Scientist: The target is a methyltransferase from Sordariomycetes: MSLPARSDDDTLHPDSYLSQWCKCCFEAGQNLGRPVFPTTEYNNYLAAAGFEGIVEVQCKWPTKAWPRDKHFKELGNWTRANIAGGLDGLSLDYFTRSLGWTAEETRVFCAHTRKDMENPKIHAYWPIYFVYGRKPLTAE

The starting minibinder is: MSLEEAAREIQREYGPNVGVARSDDDDNFLVIVADPVGGLPSLEELRRMAREFLRRLVRELRRARR

The predicted pose of the binder on its target:
């Protein structure tokens, strides 16, 4: 099973709180009926619905403003502002309801995860996928 | 099935972890953006990402036509 967060320079370890957090979110979402689907499902849906020219694009979505490139740095700033600020709320909803964690356990885990998210030496990103296609103008 | 119907069905079938956007009638594109973690970006944010990606895609296609 591929993990949601990755790094290209090994600064994100699989044992880190951030990596574990991603695994927990994925598992909790599945248990709560909010699954993350393989991208092949979106490709197959579009093909079956008559879309053509189906393309899948992976975008590396940084966890913070660690990249040098301006576009990716701005994405990282957005992620930090929006995800780090909502980390506790998301985790409390998912982990206590789905994984049997106590609120206290979850808050401690979130504090460690936030440290990873804010650590500038961890060059992590989420592989966000865009799948698109075009429906022919004369489709019957 | 129209683009609007397809967008609605995708959102229903795949839940809150995808954003869907469709082009104006001129181009007939539909874009799905998938959140790999589940719940990280809000649904509104996923939809905004899909719209922005689509806007850029349509701009590139129109440039290529003429």
């Amino acid at each position: 099973m591929s993990l949601p967060a990755r790094s290209d320079d090994d600064t994100l370890h699989p044992d880190s709180y951030l990596s574990q957090w991603c695994k927990c979110c994925f598992e909790a979402g599945q248990n709560l009926g909010r699954p993350v689907f393989p991208t092949t499902e979106y490709n197959n849906y579009l093909a079956a619905a008559g879309f053509e020219g189906i393309v899948e694009v992976q975008c590396k979505w940084p966890t913070k403003a660690w990249p040098r490139d301006k576009h990716f740095k701005e994405l990282g700033n957005w992620t930090r502002a929006n995800i780090a600020g909502g980390l506790d709320g998301l985790s409390l909803d998912y982990f206590t309801r789905s994984l049997g964690w106590t609120a206290e356990e979850t808050r401690v885990f979130c504090a460690h995860t936030r440290k990873d998210m804010e650590n500038p030496k961890i060059h992590a990103y989420w592989p966000i996928y865009f799948v698109y296609g075009r429906k022919p103008l004369t489709a019957e | 099935m129209s683009l609007e119907e397809a967008a609605r069905e995708i959102q229903r079938e795949y839940g809150p972890n995808v954003g869907v956007a469709r082009s104006d009638d001129d181009d007939n594109f539909l874009v799905i953006v998938a959140d790999p973690v589940g719940g990280l970006p809000s649904l509104e944010e996923l939809r905004r990402m899909a719209r922005e990606f689509l806007r850029r895609l349509v701009r590139e296609l129109r440039r290529a036509r003429r």

Colleague: All structures and binding effects here are computational predictions, not measurements.

Scientist: The first trial is p.Tyr14Phe/p.Leu30Gln. The binder's Tyr14, in helix 1, touches target Phe37, Glu41 and Tyr42; its Leu30, in strand 2, touches target Phe51 and pairs backbones with Gly133. Gain or loss?

Colleague: A large predicted loss, with no reliable pose. Polar glutamine may suit Phe51 poorly, though either substitution could be responsible.

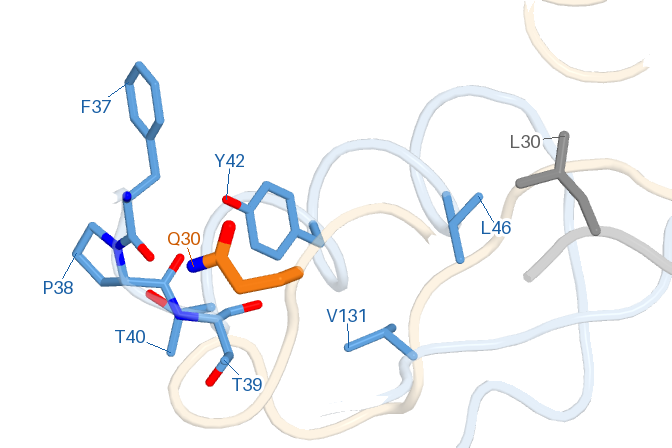
Here p.Leu30Gln is overlaid on the earlier pose near target Tyr42, Leu46 and Val131, with the old side chain gray, the new orange and the target blue. Only one of the repeated predictions is pictured each time, with dashes for its possible hydrogen bonds; the text goes by what most predictions agree on, which may be fewer bonds.

Scientist: In the binder's loops, Asn28 contacts target Lys135 and Leu137, and Val37 meets Cys22, Cys25 and Trp126. How does p.Asn28Gly/p.Val37Ile rank?

Colleague: It is predicted to bind more strongly and becomes the parent sequence. Gly28 keeps the backbone pairing with Lys135, while Ile37 trades Cys22 for Trp21, perhaps filling that hydrophobic patch better.

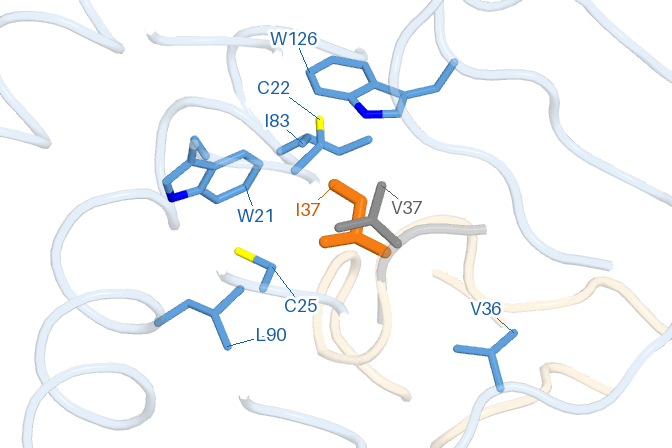
The p.Val37Ile site, with target Trp21, Cys25 and Trp126.

Scientist: Binder Leu30 rests on target Phe51, and Glu45, in helix 2, grazes target Trp78 and Asn82. Does p.Leu30Tyr/p.Glu45Val lose affinity?

Colleague: Yes, predicted affinity falls sharply, and no dependable pose emerges. Tyrosine may be too bulky there, but Val45 could contribute.

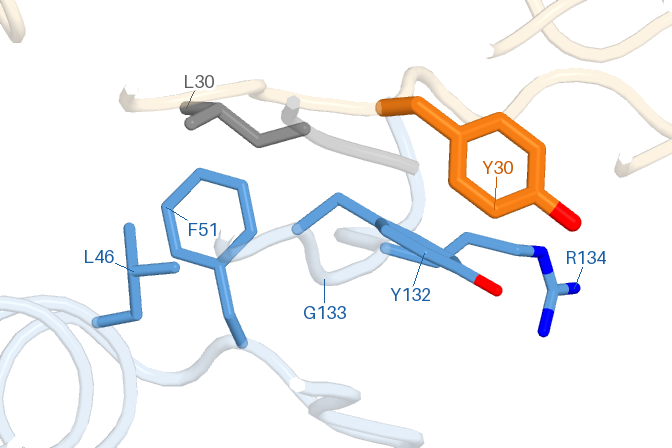
The p.Leu30Tyr site, with target Leu46 and Phe51.

Scientist: Binder loop residues Asn17 and Pro41 only brush the target, at Arg34 and Pro35, and at Trp78, respectively. Is p.Asn17Ala/p.Pro41Phe a gain or a loss?

Colleague: A predicted gain, so both carry forward. Ala17 hardly makes contact, whereas Phe41 lies against target Trp61. That aromatic packing may explain it.

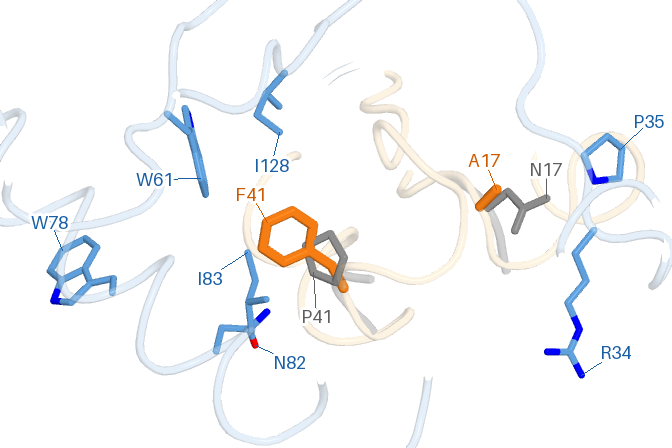
The p.Asn17Ala/p.Pro41Phe sites, with target Pro35, Trp61 and Trp78.

Scientist: Binder Met1 hydrogen-bonds to target Lys135 through its backbone, and loop residue Leu40 nestles against target Trp21, Ile83 and Trp126. How does p.Met1Leu/p.Leu40Glu rank?

Colleague: The parent sequence is predicted to bind far more strongly. Leu1 keeps the bond, but Glu40 retains only Ile83. Charge probably suits this nonpolar pocket badly.

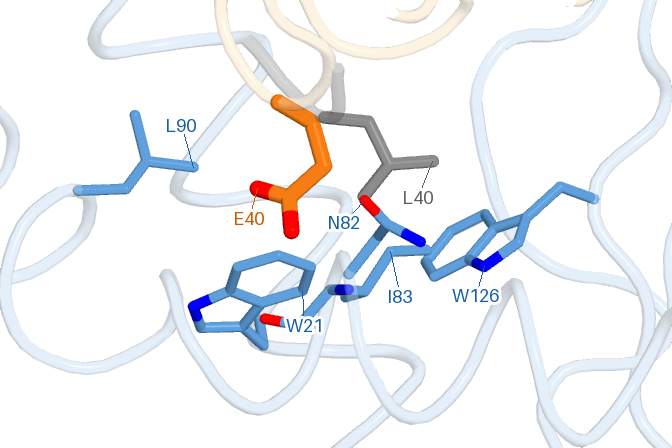
The p.Leu40Glu site, with target Trp21, Ile83 and Trp126.

Scientist: Along the binder's strand 2, Leu30 meets target Phe51 and Val31 meets target Tyr132. Does p.Leu30Ile/p.Val31Ile cost affinity?

Colleague: No, predicted affinity is about the same, and the parent sequence stays. Both isoleucines keep those contacts, as seems reasonable for similar hydrophobic side chains.

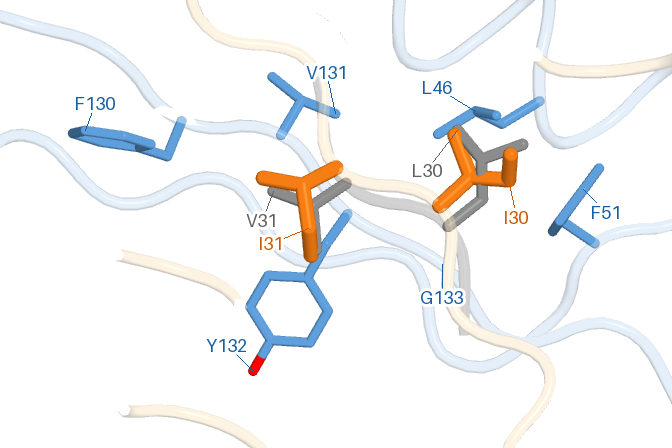
The p.Leu30Ile/p.Val31Ile sites, with target Phe51 and Tyr132.

Scientist: At those same positions, is p.Leu30Lys/p.Val31Ile a gain or a loss?

Colleague: A large predicted loss, without a credible pose. Binder Ile31 was just tolerated, which implicates Lys30. The patch around target Phe51 apparently favors a medium-sized aliphatic partner.

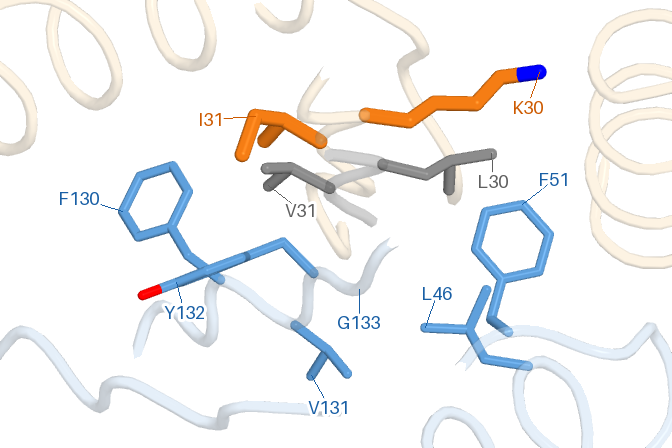
The p.Leu30Lys/p.Val31Ile sites, with target Leu46, Phe51 and Tyr132.

Scientist: Binder loop residue Asp26 skims target Arg134 and Leu137, while Leu40 occupies its pocket. Where does p.Asp26Trp/p.Leu40Lys rank?

Colleague: Far below the parent sequence in predicted binding. Trp26 only grazes Leu137. Lys40 touches target Trp21 and Trp126 but loses Ile83, suggesting positive charge is unwelcome too.

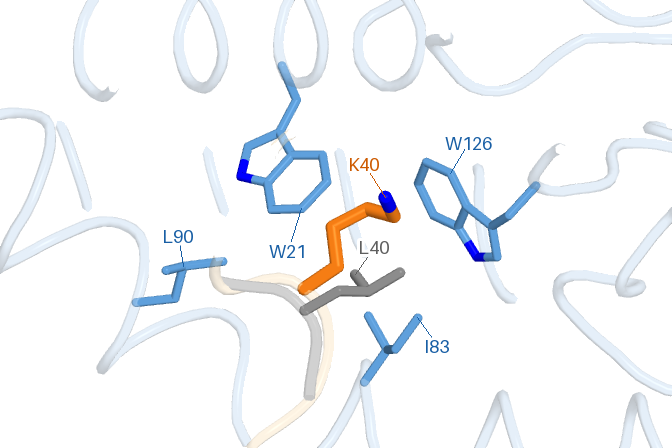
The p.Leu40Lys site, with target Trp21, Ile83 and Trp126.

Scientist: Binder Gly28 pairs backbones with target Lys135. Do we lose affinity with p.Gly28Asp/p.Leu40Asn, which also changes that pocket leucine?

Colleague: Yes, heavily, in the predictions. Asp28 preserves the pairing, but Asn40 loses both target tryptophans. Even uncharged polarity seems ill-suited there.

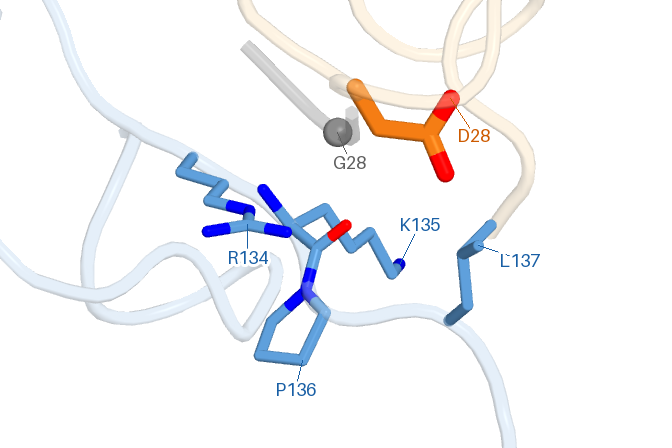
The p.Gly28Asp site, with target Arg134, Lys135 and Leu137.

Scientist: Binder Phe41 touches target Trp61, and Phe53, in helix 2, covers target Val57, Phe130 and Tyr132. Is p.Phe41Glu/p.Phe53Tyr a gain or a loss?

Colleague: A large predicted loss. Glu41 on the binder scarcely reaches Trp61, and Tyr53 loses Val57. Both add polarity against hydrophobic surfaces, so either may be responsible.

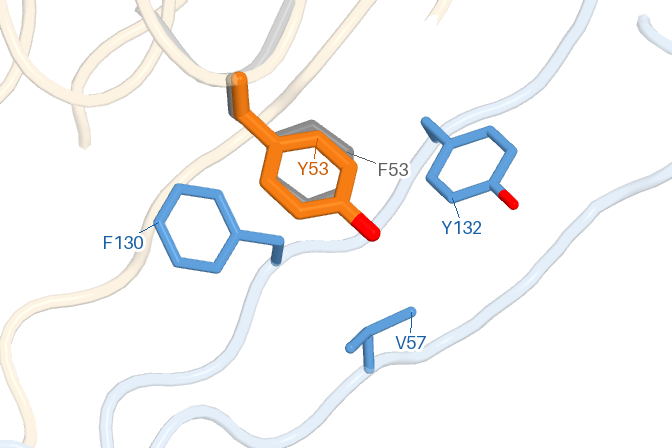
The p.Phe53Tyr site, with target Val57, Phe130 and Tyr132.

Scientist: Binder Tyr14 sits against target Phe37, Glu41 and Tyr42, and loop residue Gly38 brushes target Val36 and Tyr94. How does p.Tyr14Phe/p.Gly38Pro rank?

Colleague: The variant is predicted to be stronger and becomes the parent sequence. Phe14 adds target Tyr45. Pro38 meets target Arg34 and Val36, hydrogen-bonds to Tyr94 through its backbone, and may stiffen the loop. Their contributions are inseparable, but Gln30 now looks the likelier problem in the first trial.

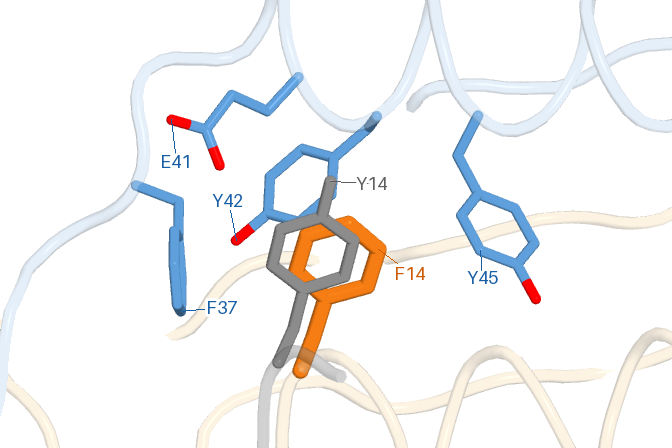
The p.Tyr14Phe site, with target Phe37, Glu41, Tyr42 and Tyr45.

Scientist: Binder Val31 touches target Tyr132, and Glu45 now rests on target Trp78 and Asn82. Does p.Val31Asp/p.Glu45Tyr lose affinity?

Colleague: Yes, predicted affinity falls. Those contacts survive, and the new tyrosine even hydrogen-bonds to target Thr79's backbone. Aspartate, charged and a poor strand former, may outweigh that.

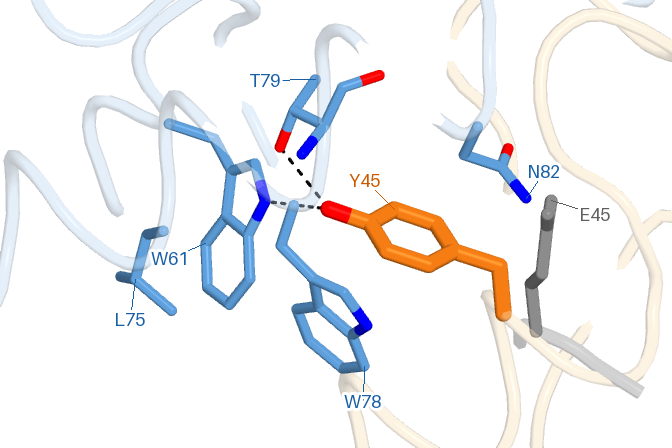
The p.Glu45Tyr site, with target Trp78, Thr79 and Asn82.

Scientist: In helix 1, binder Glu13 leans on target Tyr45; binder Leu40 now touches target Ile83 and Trp126. Is p.Glu13Asp/p.Leu40Val a gain or a loss?

Colleague: A predicted loss. The shorter Asp13 barely reaches Tyr45. Val40 keeps both contacts and adds target Trp21; remaining hydrophobic may be why this costs less than the polar replacements.

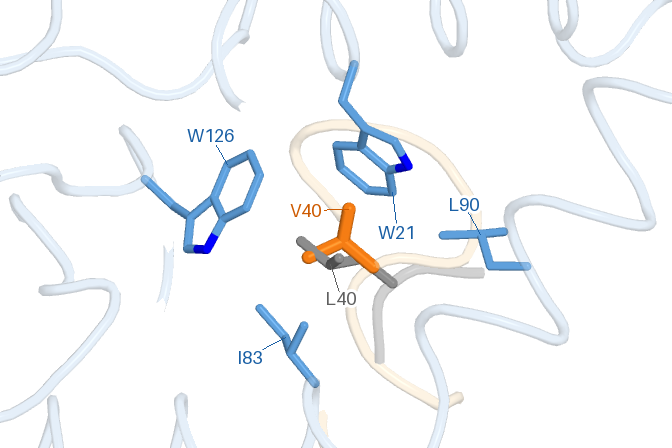
The p.Leu40Val site, with target Trp21, Ile83 and Trp126.

Scientist: Binder Ile32, in strand 2, touches target Tyr42 and Leu46 and pairs with Val131; Pro38 meets target Arg34 and Val36. How does p.Ile32Leu/p.Pro38Val rank?

Colleague: The parent sequence is predicted to be stronger. Leu32 keeps its contacts, while Val38 retains only the backbone bond to target Tyr94, suggesting proline's packing matters.

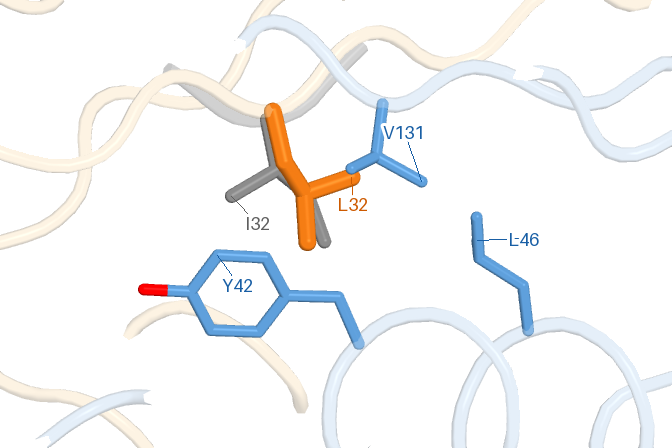
The p.Ile32Leu site, with target Tyr42, Leu46 and Val131.

Scientist: Binder Val33, in strand 2, lies on target Phe130, and Leu40 on Ile83 and Trp126. Does p.Val33Trp/p.Leu40Phe cost affinity?

Colleague: Yes, a great deal, by prediction. Trp33 adds target Ile128, and Phe40 reaches further, to target Leu87 and Leu90, but leaves Trp126. Binder Ala34 loses its backbone pairing with target Tyr129, so the bulk may pry the strands apart.

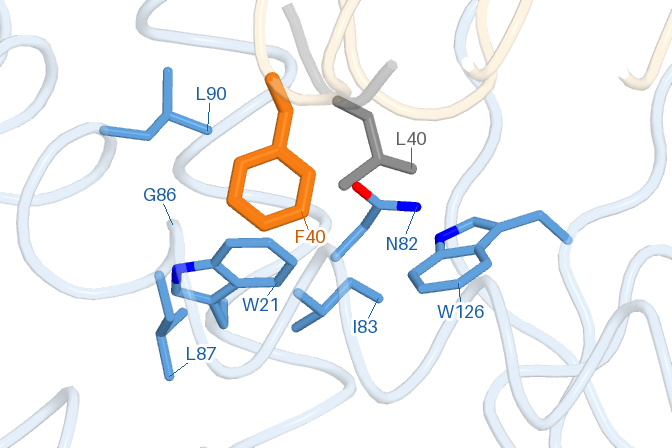
The p.Leu40Phe site, with target Trp21, Ile83, Leu87 and Leu90.

Scientist: Besides that pairing, binder Ala34 touches target Tyr42; Glu45 meets target Trp78 and Asn82. Is p.Ala34Thr/p.Glu45Thr a gain or a loss?

Colleague: Neither; predicted binding is a wash, and the parent sequence stays. Thr34 loses Tyr42 but keeps the pairing, and Thr45 keeps both contacts, so glutamate's charge seems dispensable.

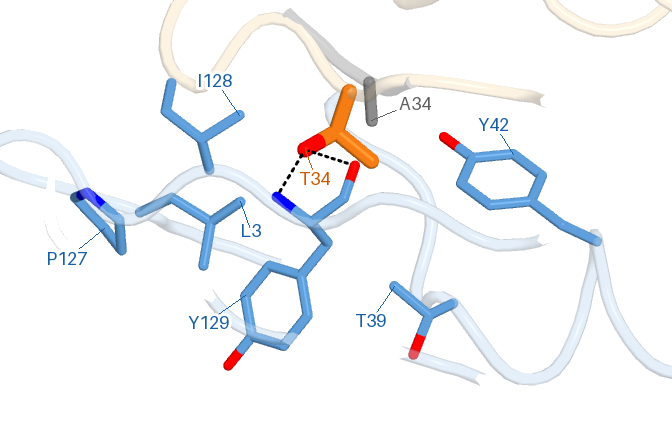
The p.Ala34Thr site, with target Tyr42 and Tyr129.

Scientist: In the binder's loop, Pro36 touches target Leu3, Trp126 and Ile128, while Ile37 now touches target Trp21, Cys22, Cys25, Phe26 and Trp126. Where does p.Pro36Phe/p.Ile37Leu rank?

Colleague: Far below the parent sequence in predicted binding. Phe36 meets only target Pro4, and Leu37 meets Pro4, Trp21 and Cys25. Both leave Trp126, perhaps because the loop changes shape.

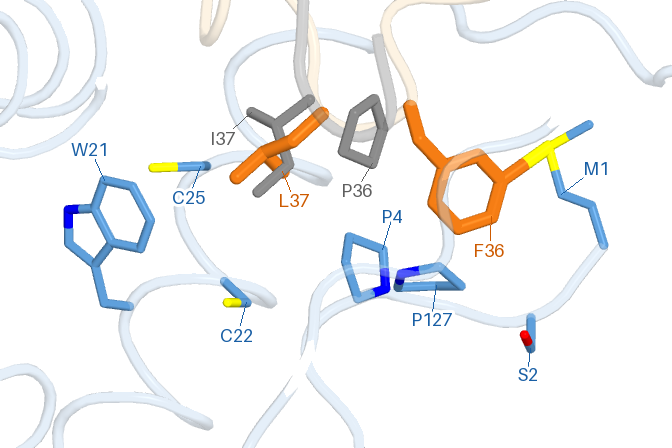
The p.Pro36Phe/p.Ile37Leu sites, with target Pro4, Trp21 and Cys25.

Scientist: Binder Glu9, in helix 1, hydrogen-bonds to target Tyr45, and Ile37 fills the patch around target Cys25. Does p.Glu9Phe/p.Ile37Leu lose affinity?

Colleague: Yes, predicted affinity falls. Phe9 swaps the hydrogen bond for packing, and Leu37 loses target Cys25 and Phe26. Isoleucine's branching may fit better, though neither substitution is isolated.

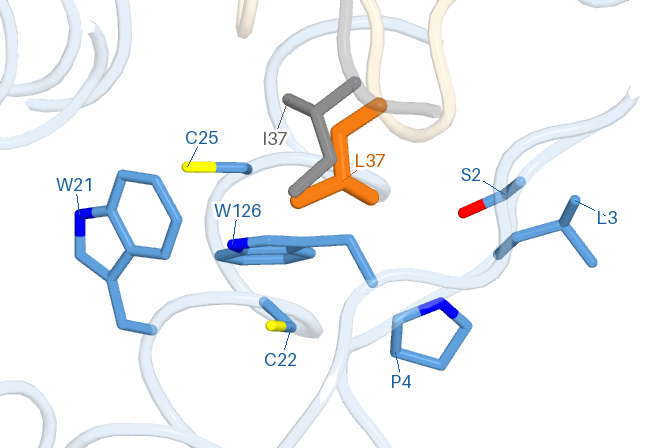
The p.Ile37Leu site, with target Trp21, Cys22, Cys25 and Trp126.

Scientist: Binder Pro36 rests on target Leu3, Trp126 and Ile128, and Leu57, in helix 2, on target Tyr132. Is p.Pro36Ile/p.Leu57Phe a gain or a loss?

Colleague: A predicted loss. Ile36 trades Leu3 for target Pro4 and Pro127, and Phe57 keeps Tyr132. The contacts offer no clear explanation, though proline's rigidity may matter.

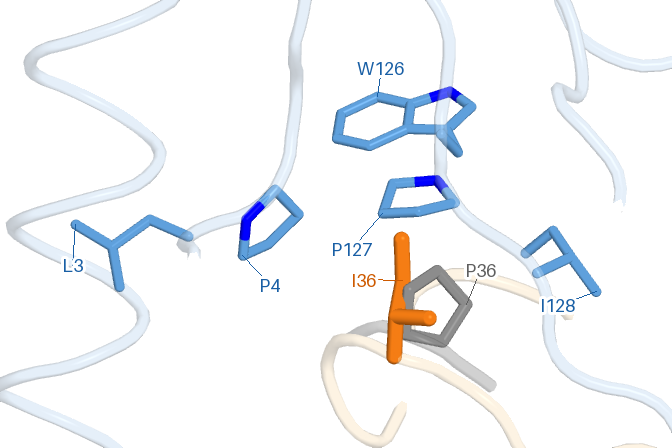
The p.Pro36Ile site, with target Leu3, Pro4, Trp126 and Ile128.

Scientist: Which design is best overall?

Colleague: The one carrying p.Tyr14Phe/p.Asn17Ala/p.Asn28Gly/p.Val37Ile/p.Gly38Pro/p.Pro41Phe, with a confidently modelled interface and far better predicted binding than the start: MSLEEAAREIQREFGPAVGVARSDDDDGFLVIVADPIPGLFSLEELRRMAREFLRRLVRELRRARR

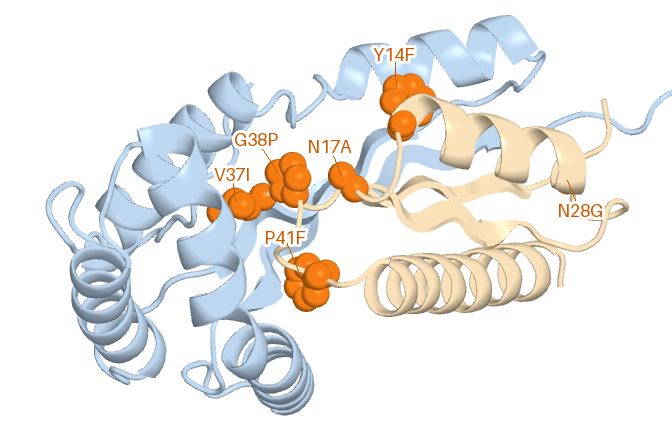
The final complex, with the target pale blue, the binder pale orange and the substituted side chains as orange spheres.

Scientist: What does this target want from a binder?

Colleague: The predictions favor a strand whose positions 30, 32 and 34 pair backbones with target Gly133, Val131 and Tyr129. It should carry leucine or isoleucine at 30, against target Phe51, and modest aliphatic side chains at 31 to 33.

In the following loop they favor Pro36, Ile37, Pro38 and Leu40, together with Phe41, which ends up against target Trp78, Asn82 and Ile83. From the helices, Phe14 and Phe53 cover aromatic target surfaces and Glu9 hydrogen-bonds to target Tyr45, while position 45 tolerates glutamate or threonine.

They disfavor polar or charged side chains at binder positions 30 and 40, and large aromatics at 30, 33, 36 and 40. Because the substitutions came in pairs, most single-position preferences remain inferences.